# Designing a minibinder against NifU

The target is NifU, a bacterial nitrogen fixation protein that serves as a scaffold for building iron-sulfur clusters.

Target sequence: MSDLTDLYQTVILDHNKRPRNRGKPPAANRVATGDNPTCGDSCTVYLQLDGDRIADIGFEGSGCAISQASASLMTTRLKGKTAAEAAADYEQFRHIVTTGEQPEEFDELAAFAGVHAYPARIKCATLSWHAALEALRNGRPSSAV

The site includes a helical stretch from Thr5 to Lys17, with Arg18 just beyond it. Nearby lie the Thr38–Asp41 segment, Gly63 and Cys64 leading into a helix at Ala65 and Ile66, and a loop bearing Tyr118 and Arg121. The binder, 88 residues long, meets this surface with its first and third helices and the loop after helix 1.

Starting binder: HYTREDYKRVLRRFFELLWSIPAKGDYTEEEKERAKRYLRELVDIAIELGSEDLYEDTEVVVNDIVHFYEDEEFKREILRMLEEAKRR

Backbone model:
């Protein structure tokens, strides 16, 4: 419908033009990189983990408008959250992008609901979230060997 | 006489085209011509309205084309269209 079309154009474009939390936080202590070789998207997620909470989060990388907007939005959703809360947020996002189900209230995640109609783009949307979850589980501070 | 709603309508059709094509896949000459037509329309609207934010939106779409398509001649043509628009 026209409201959904306006929402995903506005949110996706805004996050591409004005990415949130792009870059490495000064006190980052976790890092992981995800790659999507099918389309060439790449996303590196940096975390400053304080105990089990994400005190700060940033991202770098290159990719399509969907992947860049998803990474930017993801950082705003996960800042301040625990690993368990981050996993729950990812499951909500994954549900939206795979089924197209709309939240009852306005939610920027709904901007990605249209992706479900384009299966080749679902991995674009989820790449950054997978990198963030990997950084929470197994990430290393900087160039570990 | 263009409006911002005209821009949104063309932009939606352009994203629908781009999202329907497999990443790094081949695309037909018809799909390339449609993409060039959409880009020209977006540029014309942005210039007529004198809107920097619409130009920025157009750059996002161009970056998607450059990211996904492997036809170097087509990509150069798309980038040239954007550069020419900057001078208008």
């Amino acid at each position: 419908m026209s409201d959904l079309t306006d929402l995903y154009q506005t949110v996706i474009l805004d996050h591409n033009k004005r990415p949130r939390n792009r870059g490495k936080p000064p006190a980052a202590n976790r890092v992981a990189t995800g790659d999507n070789p099918t389309c060439g998207d790449s996303c590196t997620v940096y975390l400053q983990l304080d105990g089990d909470r994400i005190a700060d989060i940033g991202f770098e990388g290159s990719g399509c408008a969907i992947s860049q907007a998803s990474a930017s939005l993801m950082t705003t959703r996960l800042k301040g959250k625990t690993a368990a809360e981050a996993a729950a947020d990812y499951e909500q996002f994954r549900h939206i992008v795979t089924t197209g189900e709309q939240p009852e209230e306005f939610d920027e995640l709904a901007a990605f609901a249209g992706v479900h109609a384009y299966p080749a783009r679902i991995k674009c949307a989820t790449l950054s979230w997978h990198a963030a979850l990997e950084a929470l589980r197994n990430g290393r501070p900087s160039s570990a060997v | 006489h263009y409006t911002r709603e005209d821009y949104k309508r063309v932009l939606r059709r352009f994203f629908e085209l781009l999202w329907s094509i497999p990443a790094k896949g081949d695309y037909t000459e018809e799909e390339k011509e449609r993409a060039k037509r959409y880009l020209r329309e977006l540029v014309d609207i942005a210039i007529e309205l004198g809107s920097e934010d619409l130009y920025e939106d157009t750059e996002v779409v161009v970056n998607d084309i450059v990211h996904f398509y492997e036809d170097e001649e087509f990509k150069r043509e798309i980038l040239r269209m954007l550069e020419e628009a900057k001078r208008r």

Every structure and binding verdict here comes from computation, not experiment. All swaps are in the binder, and each candidate is built on and compared with the running best, initially the starting design.

## Candidate 1: K24E and D64N

The binder's loop residue Lys24 rests against the target's Thr38 and Cys39. Asp64, in helix 3, touches target Cys64 and Ala65 and hydrogen-bonds to the Ala65 backbone. The pair is predicted to be very harmful, leaving no reliable binding pose. Ala65 begins a helix, where exposed backbone NH groups favor a negative charge, so neutral asparagine may be a poor substitute.

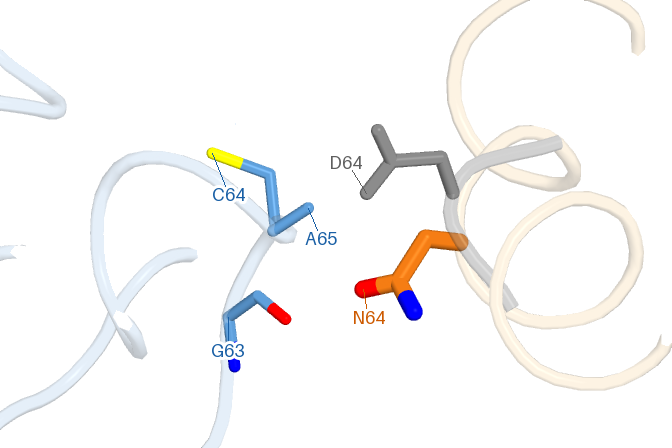
D64N, overlaid on the earlier pose, beside target Gly63, Cys64 and Ala65, with the old side chain gray, the new one orange and the target blue. Only one of the repeated predictions is pictured each time, with dashes for its possible hydrogen bonds; some don't hold up in repeat predictions, and the text doesn't count them.

## Candidate 2: D57W and F68Y

Both swaps fall in helix 3. Asp57 touches the target's Leu13 and forms a salt bridge with Lys17, while Phe68 lies against target Cys39, Cys64 and Arg121. The modelled interface deteriorates sharply, and the binder cannot be placed with confidence. Tryptophan cannot make the salt bridge and may crowd the target helix, although either swap could contribute.

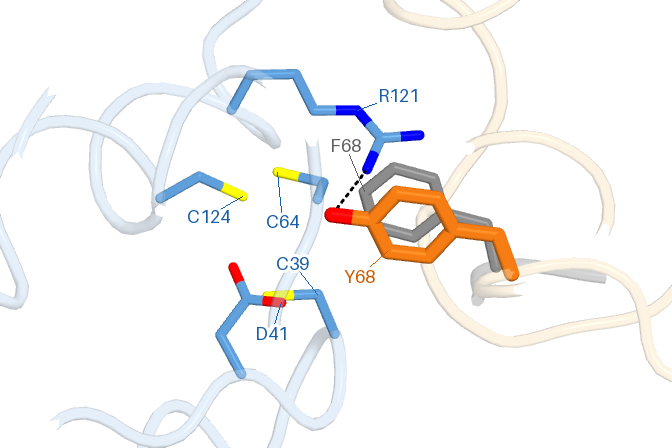
F68Y near target Cys39, Cys64 and Arg121.

## Candidate 3: D53Q and F68Y

The same swap at Phe68 now accompanies one at Asp53, a helix 3 residue that only grazes the target's Lys17. This candidate comes out behind in the prediction.

Gln53 stays peripheral, and Tyr68 keeps the ring's contacts while adding a hydrogen bond to target Arg121. Elsewhere, binder Lys8 leans against Gln9, but Phe15 loses Leu13, Glu56 its salt bridge to Arg18, and His67 its bond to the Cys39 backbone. Those losses may outweigh the gains. Since a pose survives with Tyr68, D57W looks the likelier cause of the previous collapse.

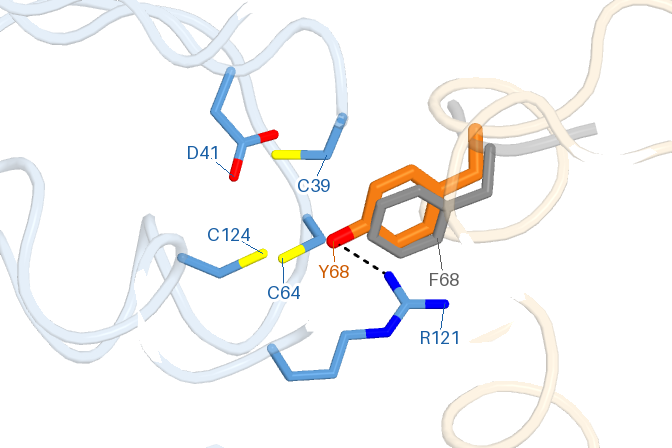
F68Y with target Cys39, Asp41, Cys64 and Arg121.

## Candidate 4: I21V and A23T

In the binder's loop, Ile21 makes a backbone hydrogen bond to the target's Arg121, and Ala23 touches target Cys39. The swaps are predicted to be harmless, with no real gain. Val21 keeps the bond, which needs no particular side chain, and Thr23 reaches Arg121 as well as Cys39. The starting design remains the running best.

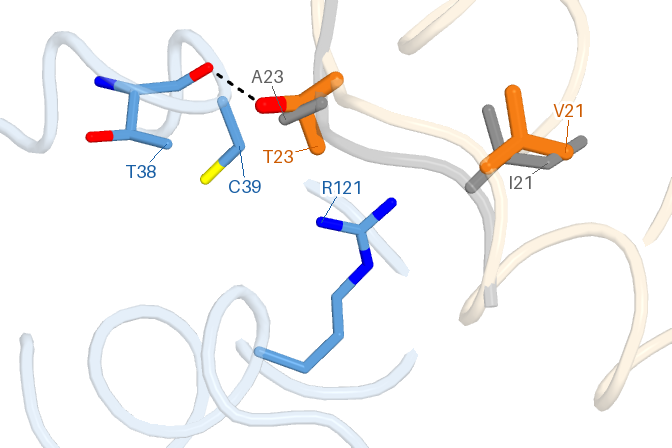
I21V and A23T beside target Thr38, Cys39 and Arg121.

## Candidate 5: L18K and E56D

Leu18, in helix 1, bonds through its backbone to the target's Arg121. Glu56, in helix 3, lies along target Lys17 and pairs with Arg18. Together the swaps are expected to hurt.

Lys18 preserves the backbone bond, but Asp56 loses the salt bridge and only brushes Lys17, probably because it is a carbon shorter. Binder Phe15 also loses Leu13, and new contacts from Lys24 to Thr38 and Val60 to Lys17 do not compensate.

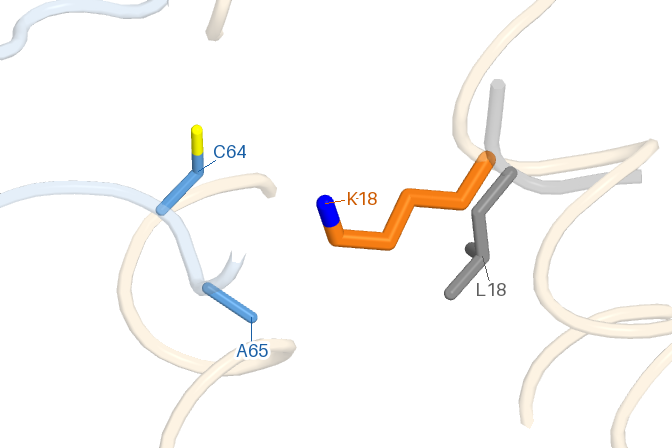
L18K near target Cys64 and Ala65.

## Candidate 6: W19V and H67F

Trp19, in helix 1, nestles among the target's Tyr8, Ile66, Tyr118 and Arg121. His67, in helix 3, covers target Gly40, Gly63 and Cys64 and hydrogen-bonds to Asp41 and the Cys39 backbone. The prediction puts this pair far behind, with no trustworthy pose. Valine is probably too small for the indole's space, and phenylalanine cannot make histidine's side-chain bonds, but this candidate cannot separate the two effects.

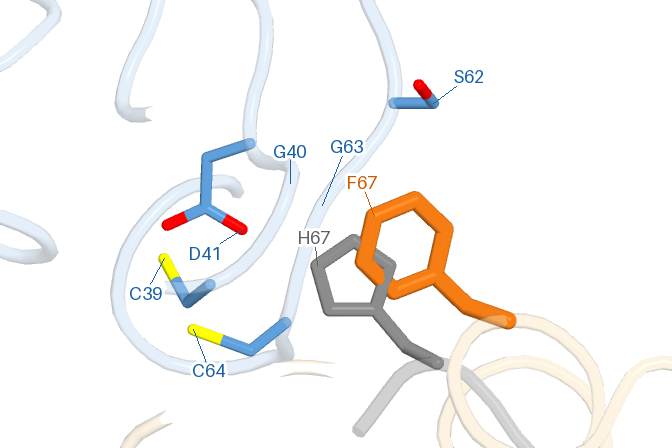
H67F among target Cys39, Gly40, Asp41, Gly63 and Cys64.

## Candidate 7: I21L and A23I

The binder's Ile21, with its backbone bond to target Arg121, becomes leucine, and Ala23, beside target Cys39, becomes isoleucine. The modelled interface is essentially unchanged in quality. Leu21 holds the bond, and Ile23 spreads over Cys39, Ala120 and Arg121. There seems to be room at this edge, but little reward for filling it.

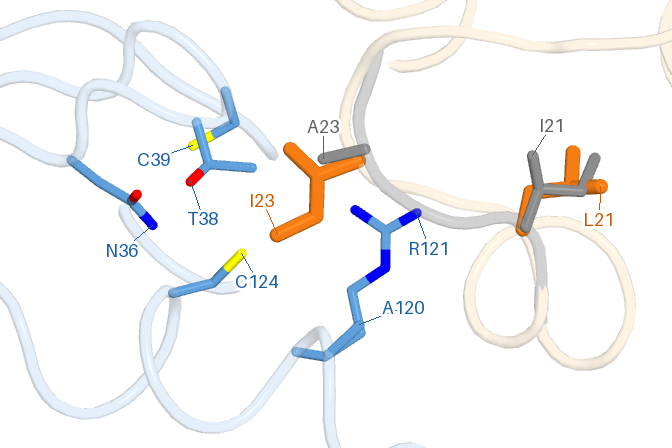
I21L and A23I with target Thr38, Cys39, Ala120 and Arg121.

## Candidate 8: R12Y and K24E

Arg12, in helix 1, touches the target's Thr5, and Lys24 sits against target Thr38 and Cys39. This candidate comes out level in the prediction.

Tyr12 keeps the Thr5 contact, Glu24 makes no lasting contact, and a backbone bond to target Arg121 passes from binder Leu18 to Trp19. That K24E is tolerated here points to D64N as the main trouble in candidate 1.

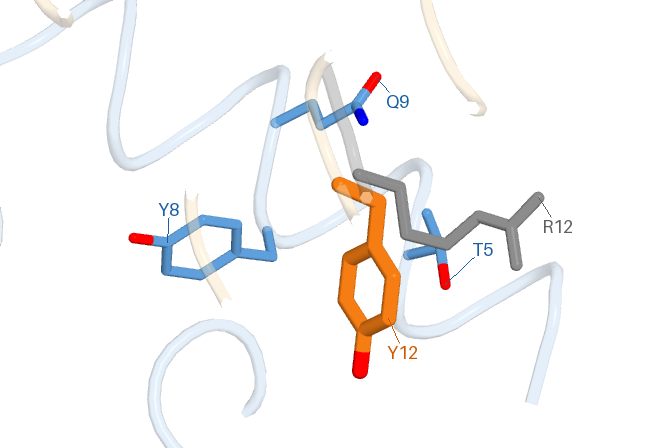
R12Y beside target Thr5, Tyr8 and Gln9.

## Candidate 9: D64V and F68V

Valine replaces both Asp64, which bonds to the target's Ala65 backbone, and Phe68, which covers target Cys39, Cys64 and Arg121. The combination is expected to hurt badly, and no dependable pose emerges. Valine has no polar side-chain group to offer Ala65 or Arg121 and is a mediocre helix former, any of which could matter.

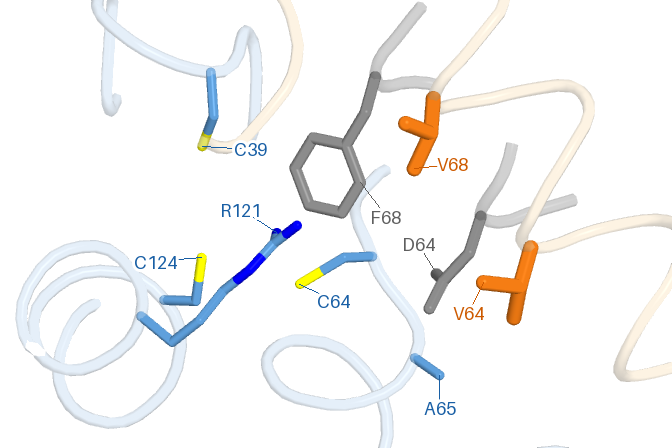
D64V and F68V near target Cys39, Cys64, Ala65 and Arg121.

## Candidate 10: V60I and D64F

Val60, in helix 3, fits against the target's Leu13 and Asn16, a turn away from Asp64 and its bond to target Ala65. These swaps are predicted to be severely harmful, and the binder's placement becomes uncertain. Asparagine, valine and phenylalanine at binder position 64 have now all accompanied a collapse. Each had a partner swap, but the pattern suggests that the carboxylate matters.

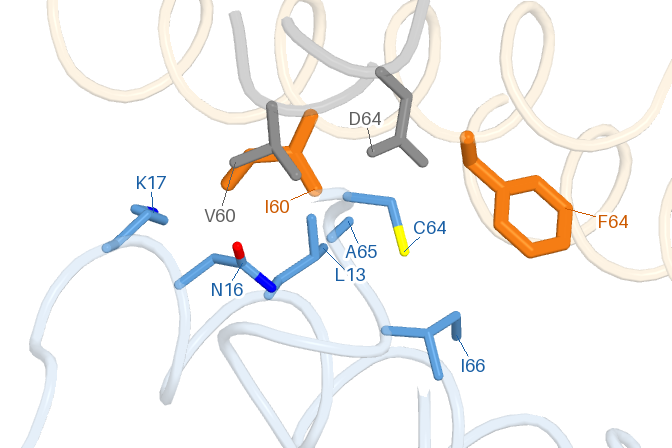
V60I and D64F with target Leu13, Asn16, Cys64 and Ala65.

## Candidate 11: L11V and K24F

Leu11, in helix 1, touches the target's Gln9, while Lys24 lies on target Thr38 and Cys39. The modelled interface deteriorates. Val11 still meets Gln9, and Phe24 keeps only Cys39. The contacts explain this poorly, since Glu24 gave up more without a net penalty; the shorter, β-branched valine may suit its helix less well.

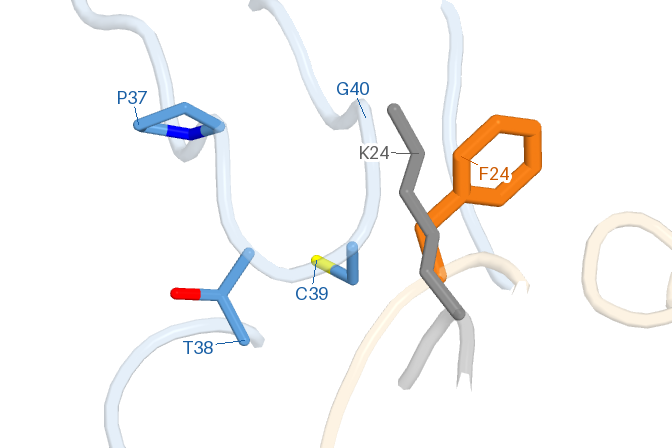
K24F beside target Pro37, Thr38, Cys39 and Gly40.

## Candidate 12: I21Q and H67Y

Ile21 supplies a backbone bond to the target's Arg121, and His67 bonds to target Cys39 and Asp41. The pair is expected neither to help nor to hurt.

Gln21 keeps its bond. Tyr67 bonds to the backbone from Cys39 through Asp41 and to the Asp41 side chain, still covering Gly63 and Cys64. Binder Val60 gains Lys17, but Asp64 loses Cys64 and Phe68 loses Cys39, so gains and losses may cancel.

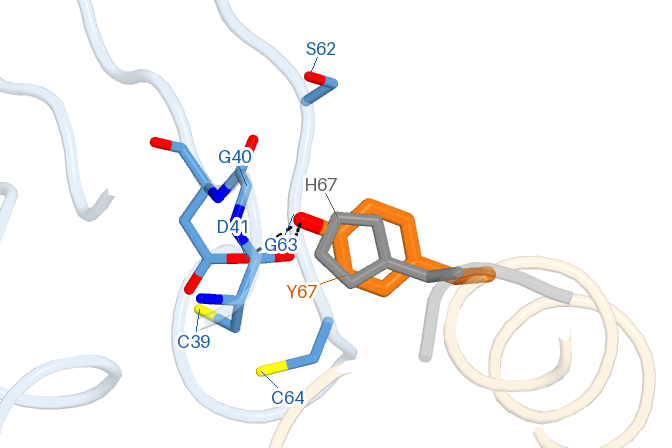
H67Y among target Cys39, Gly40, Asp41, Gly63 and Cys64.

## Candidate 13: F15W and F68Q

Phe15, in helix 1, touches the target's Leu13, and Phe68 lies against target Cys39, Cys64 and Arg121. Here the modelled interface improves, and both swaps enter the running best.

Trp15 reaches target Tyr8, while Gln68 keeps Cys64 and hydrogen-bonds to Arg121. The larger indole plausibly covers more of the target helix, and a flexible amide may suit the arginine's surroundings. Tyr68 also bonded to Arg121 in a candidate that fell behind, so that bond guarantees nothing, and neither swap can take sole credit.

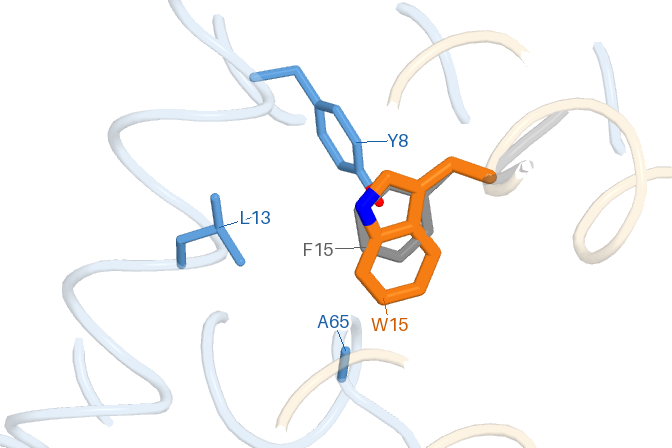
F15W with target Tyr8, Leu13 and Ala65.

## Candidate 14: K8R and M81R

Lys8, in helix 1, has a backbone hydrogen bond with the target's Gln9. Met81, in helix 4, makes no lasting target contact. The pair is predicted to be helpful and is carried into the running best.

Arg8 keeps the bond, and Arg81 stays off the interface. Binder Pro22 now meets Thr38 and Ala120 and Trp19 settles against Arg121, while His67 loses its bond to Asp41. The swapped residues' own contacts do not explain the gain, which may be indirect.

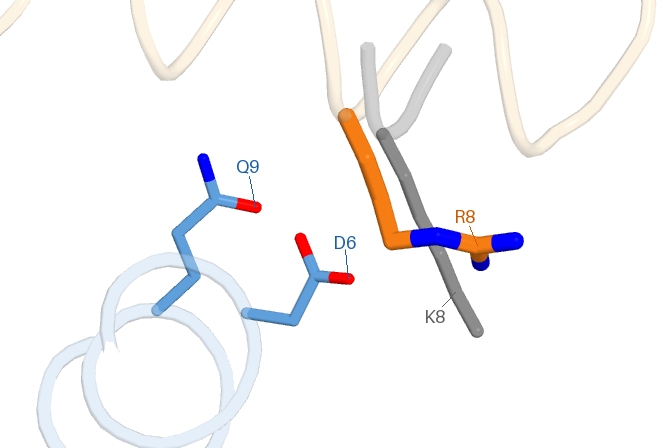
K8R beside target Asp6 and Gln9.

## Candidate 15: R8K and H67F

Arg8, bonded to the target's Gln9, returns to lysine. His67, now bonded to the backbone of target Cys39 and Cys64, becomes phenylalanine. The swaps are predicted to be harmless but no better, so the running best stands.

Lys8 keeps its bond and adds a salt bridge to target Asp6. Phe67 makes no hydrogen bonds but covers Cys39, Gly40, Gly63 and Cys64. A ring lying over this glycine-rich surface may be enough, which casts suspicion on W19V in candidate 6.

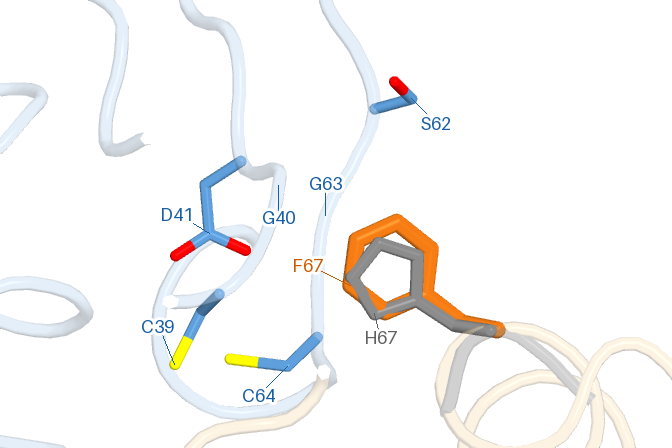
H67F with target Cys39, Gly40, Gly63 and Cys64.

## Candidate 16: L11D and W19F

In helix 1, Leu11 touches the target's Gln9, and Trp19 sits among target Tyr8, Ile66, Tyr118 and Arg121. This candidate comes out far behind in the prediction, and the pose shifts.

Asp11 only skims Leu13. Phe19 keeps Ile66 and Tyr118 but trades Tyr8 and Arg121 for Ile12, Gly114 and Val115. Binder Arg12 and Trp15 leave Thr5 and Tyr8 for Gln9, Arg8 loses its bond, and Leu18 meets Ala65. The smaller ring may fail to hold the helix in register, though the new charge could also dislodge it.

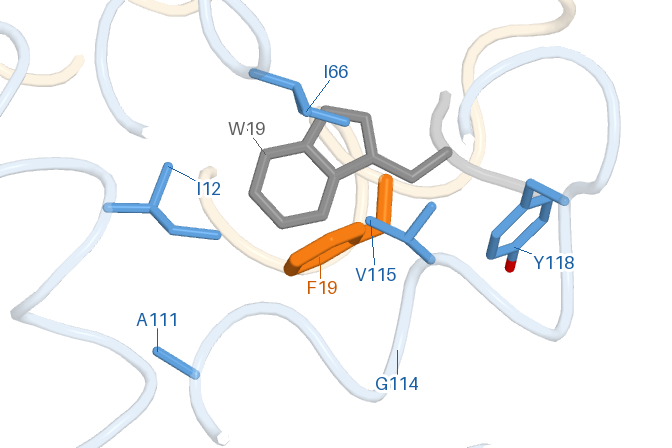
W19F near target Ile12, Ile66, Gly114, Val115 and Tyr118.

## Candidate 17: K24V and E56Q

Lys24 now lies along the target's Thr38, Cys39 and Gly40, with a backbone-to-backbone bond to Thr38. Glu56 touches target Lys17 and pairs with Arg18. These swaps are expected to hurt.

Val24 keeps the backbone bond but otherwise touches only Cys39. Gln56 retains Lys17 without the salt bridge. Binder His67 regains Asp41, but Trp15 loses Tyr8, and Pro22 loses Thr38 and Ala120. As with Asp56, the missing Arg18 pairing is a plausible cause.

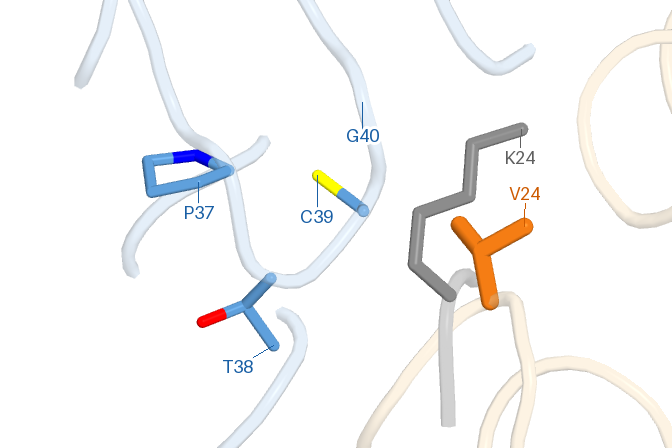
K24V beside target Pro37, Thr38, Cys39 and Gly40.

## The final design

The overall best is candidate 14, carrying K8R, F15W, F68Q and M81R. It comes out far ahead of the start in the prediction, with a confidently modelled interface.

Final binder: HYTREDYRRVLRRFWELLWSIPAKGDYTEEEKERAKRYLRELVDIAIELGSEDLYEDTEVVVNDIVHQYEDEEFKREILRRLEEAKRR

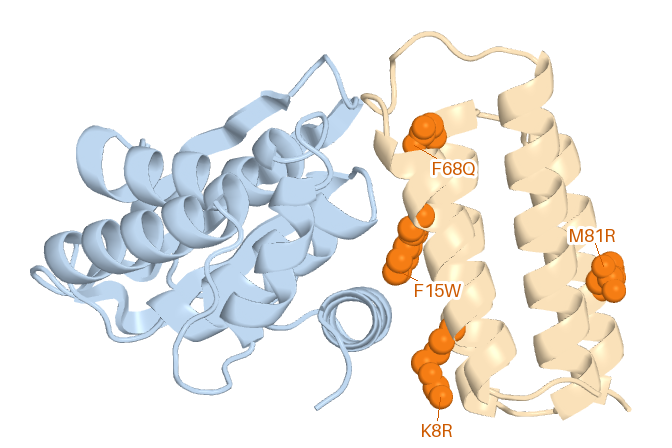
The final complex, with the target pale blue, the binder pale orange and side chains that differ from the start as orange spheres.

## What this target wants

The predictions favor large aromatics on binder helix 1: Trp19 among the target's Tyr8, Ile66, Tyr118 and Arg121, and Trp15 across target Tyr8, Gln9, Ile12 and Leu13. Leucine is the safest choice at binder position 11.

On helix 3 they favor well-placed acids: Asp64 at the target's Ala65 backbone, Asp57 at target Lys17, and Glu56 reaching target Arg18. Binder position 67 accepts histidine, tyrosine or phenylalanine, and Gln68 provides a polar partner for target Arg121. Binder loop positions 21 and 23 tolerate variety, with no predicted reward for added bulk.

Because every swap came with a partner, these assignments remain inferences. The predictions argue most strongly against shrinking the binder's Trp19, replacing Asp64 or putting a bulky ring in place of Asp57, and more moderately against shortening or neutralizing Glu56.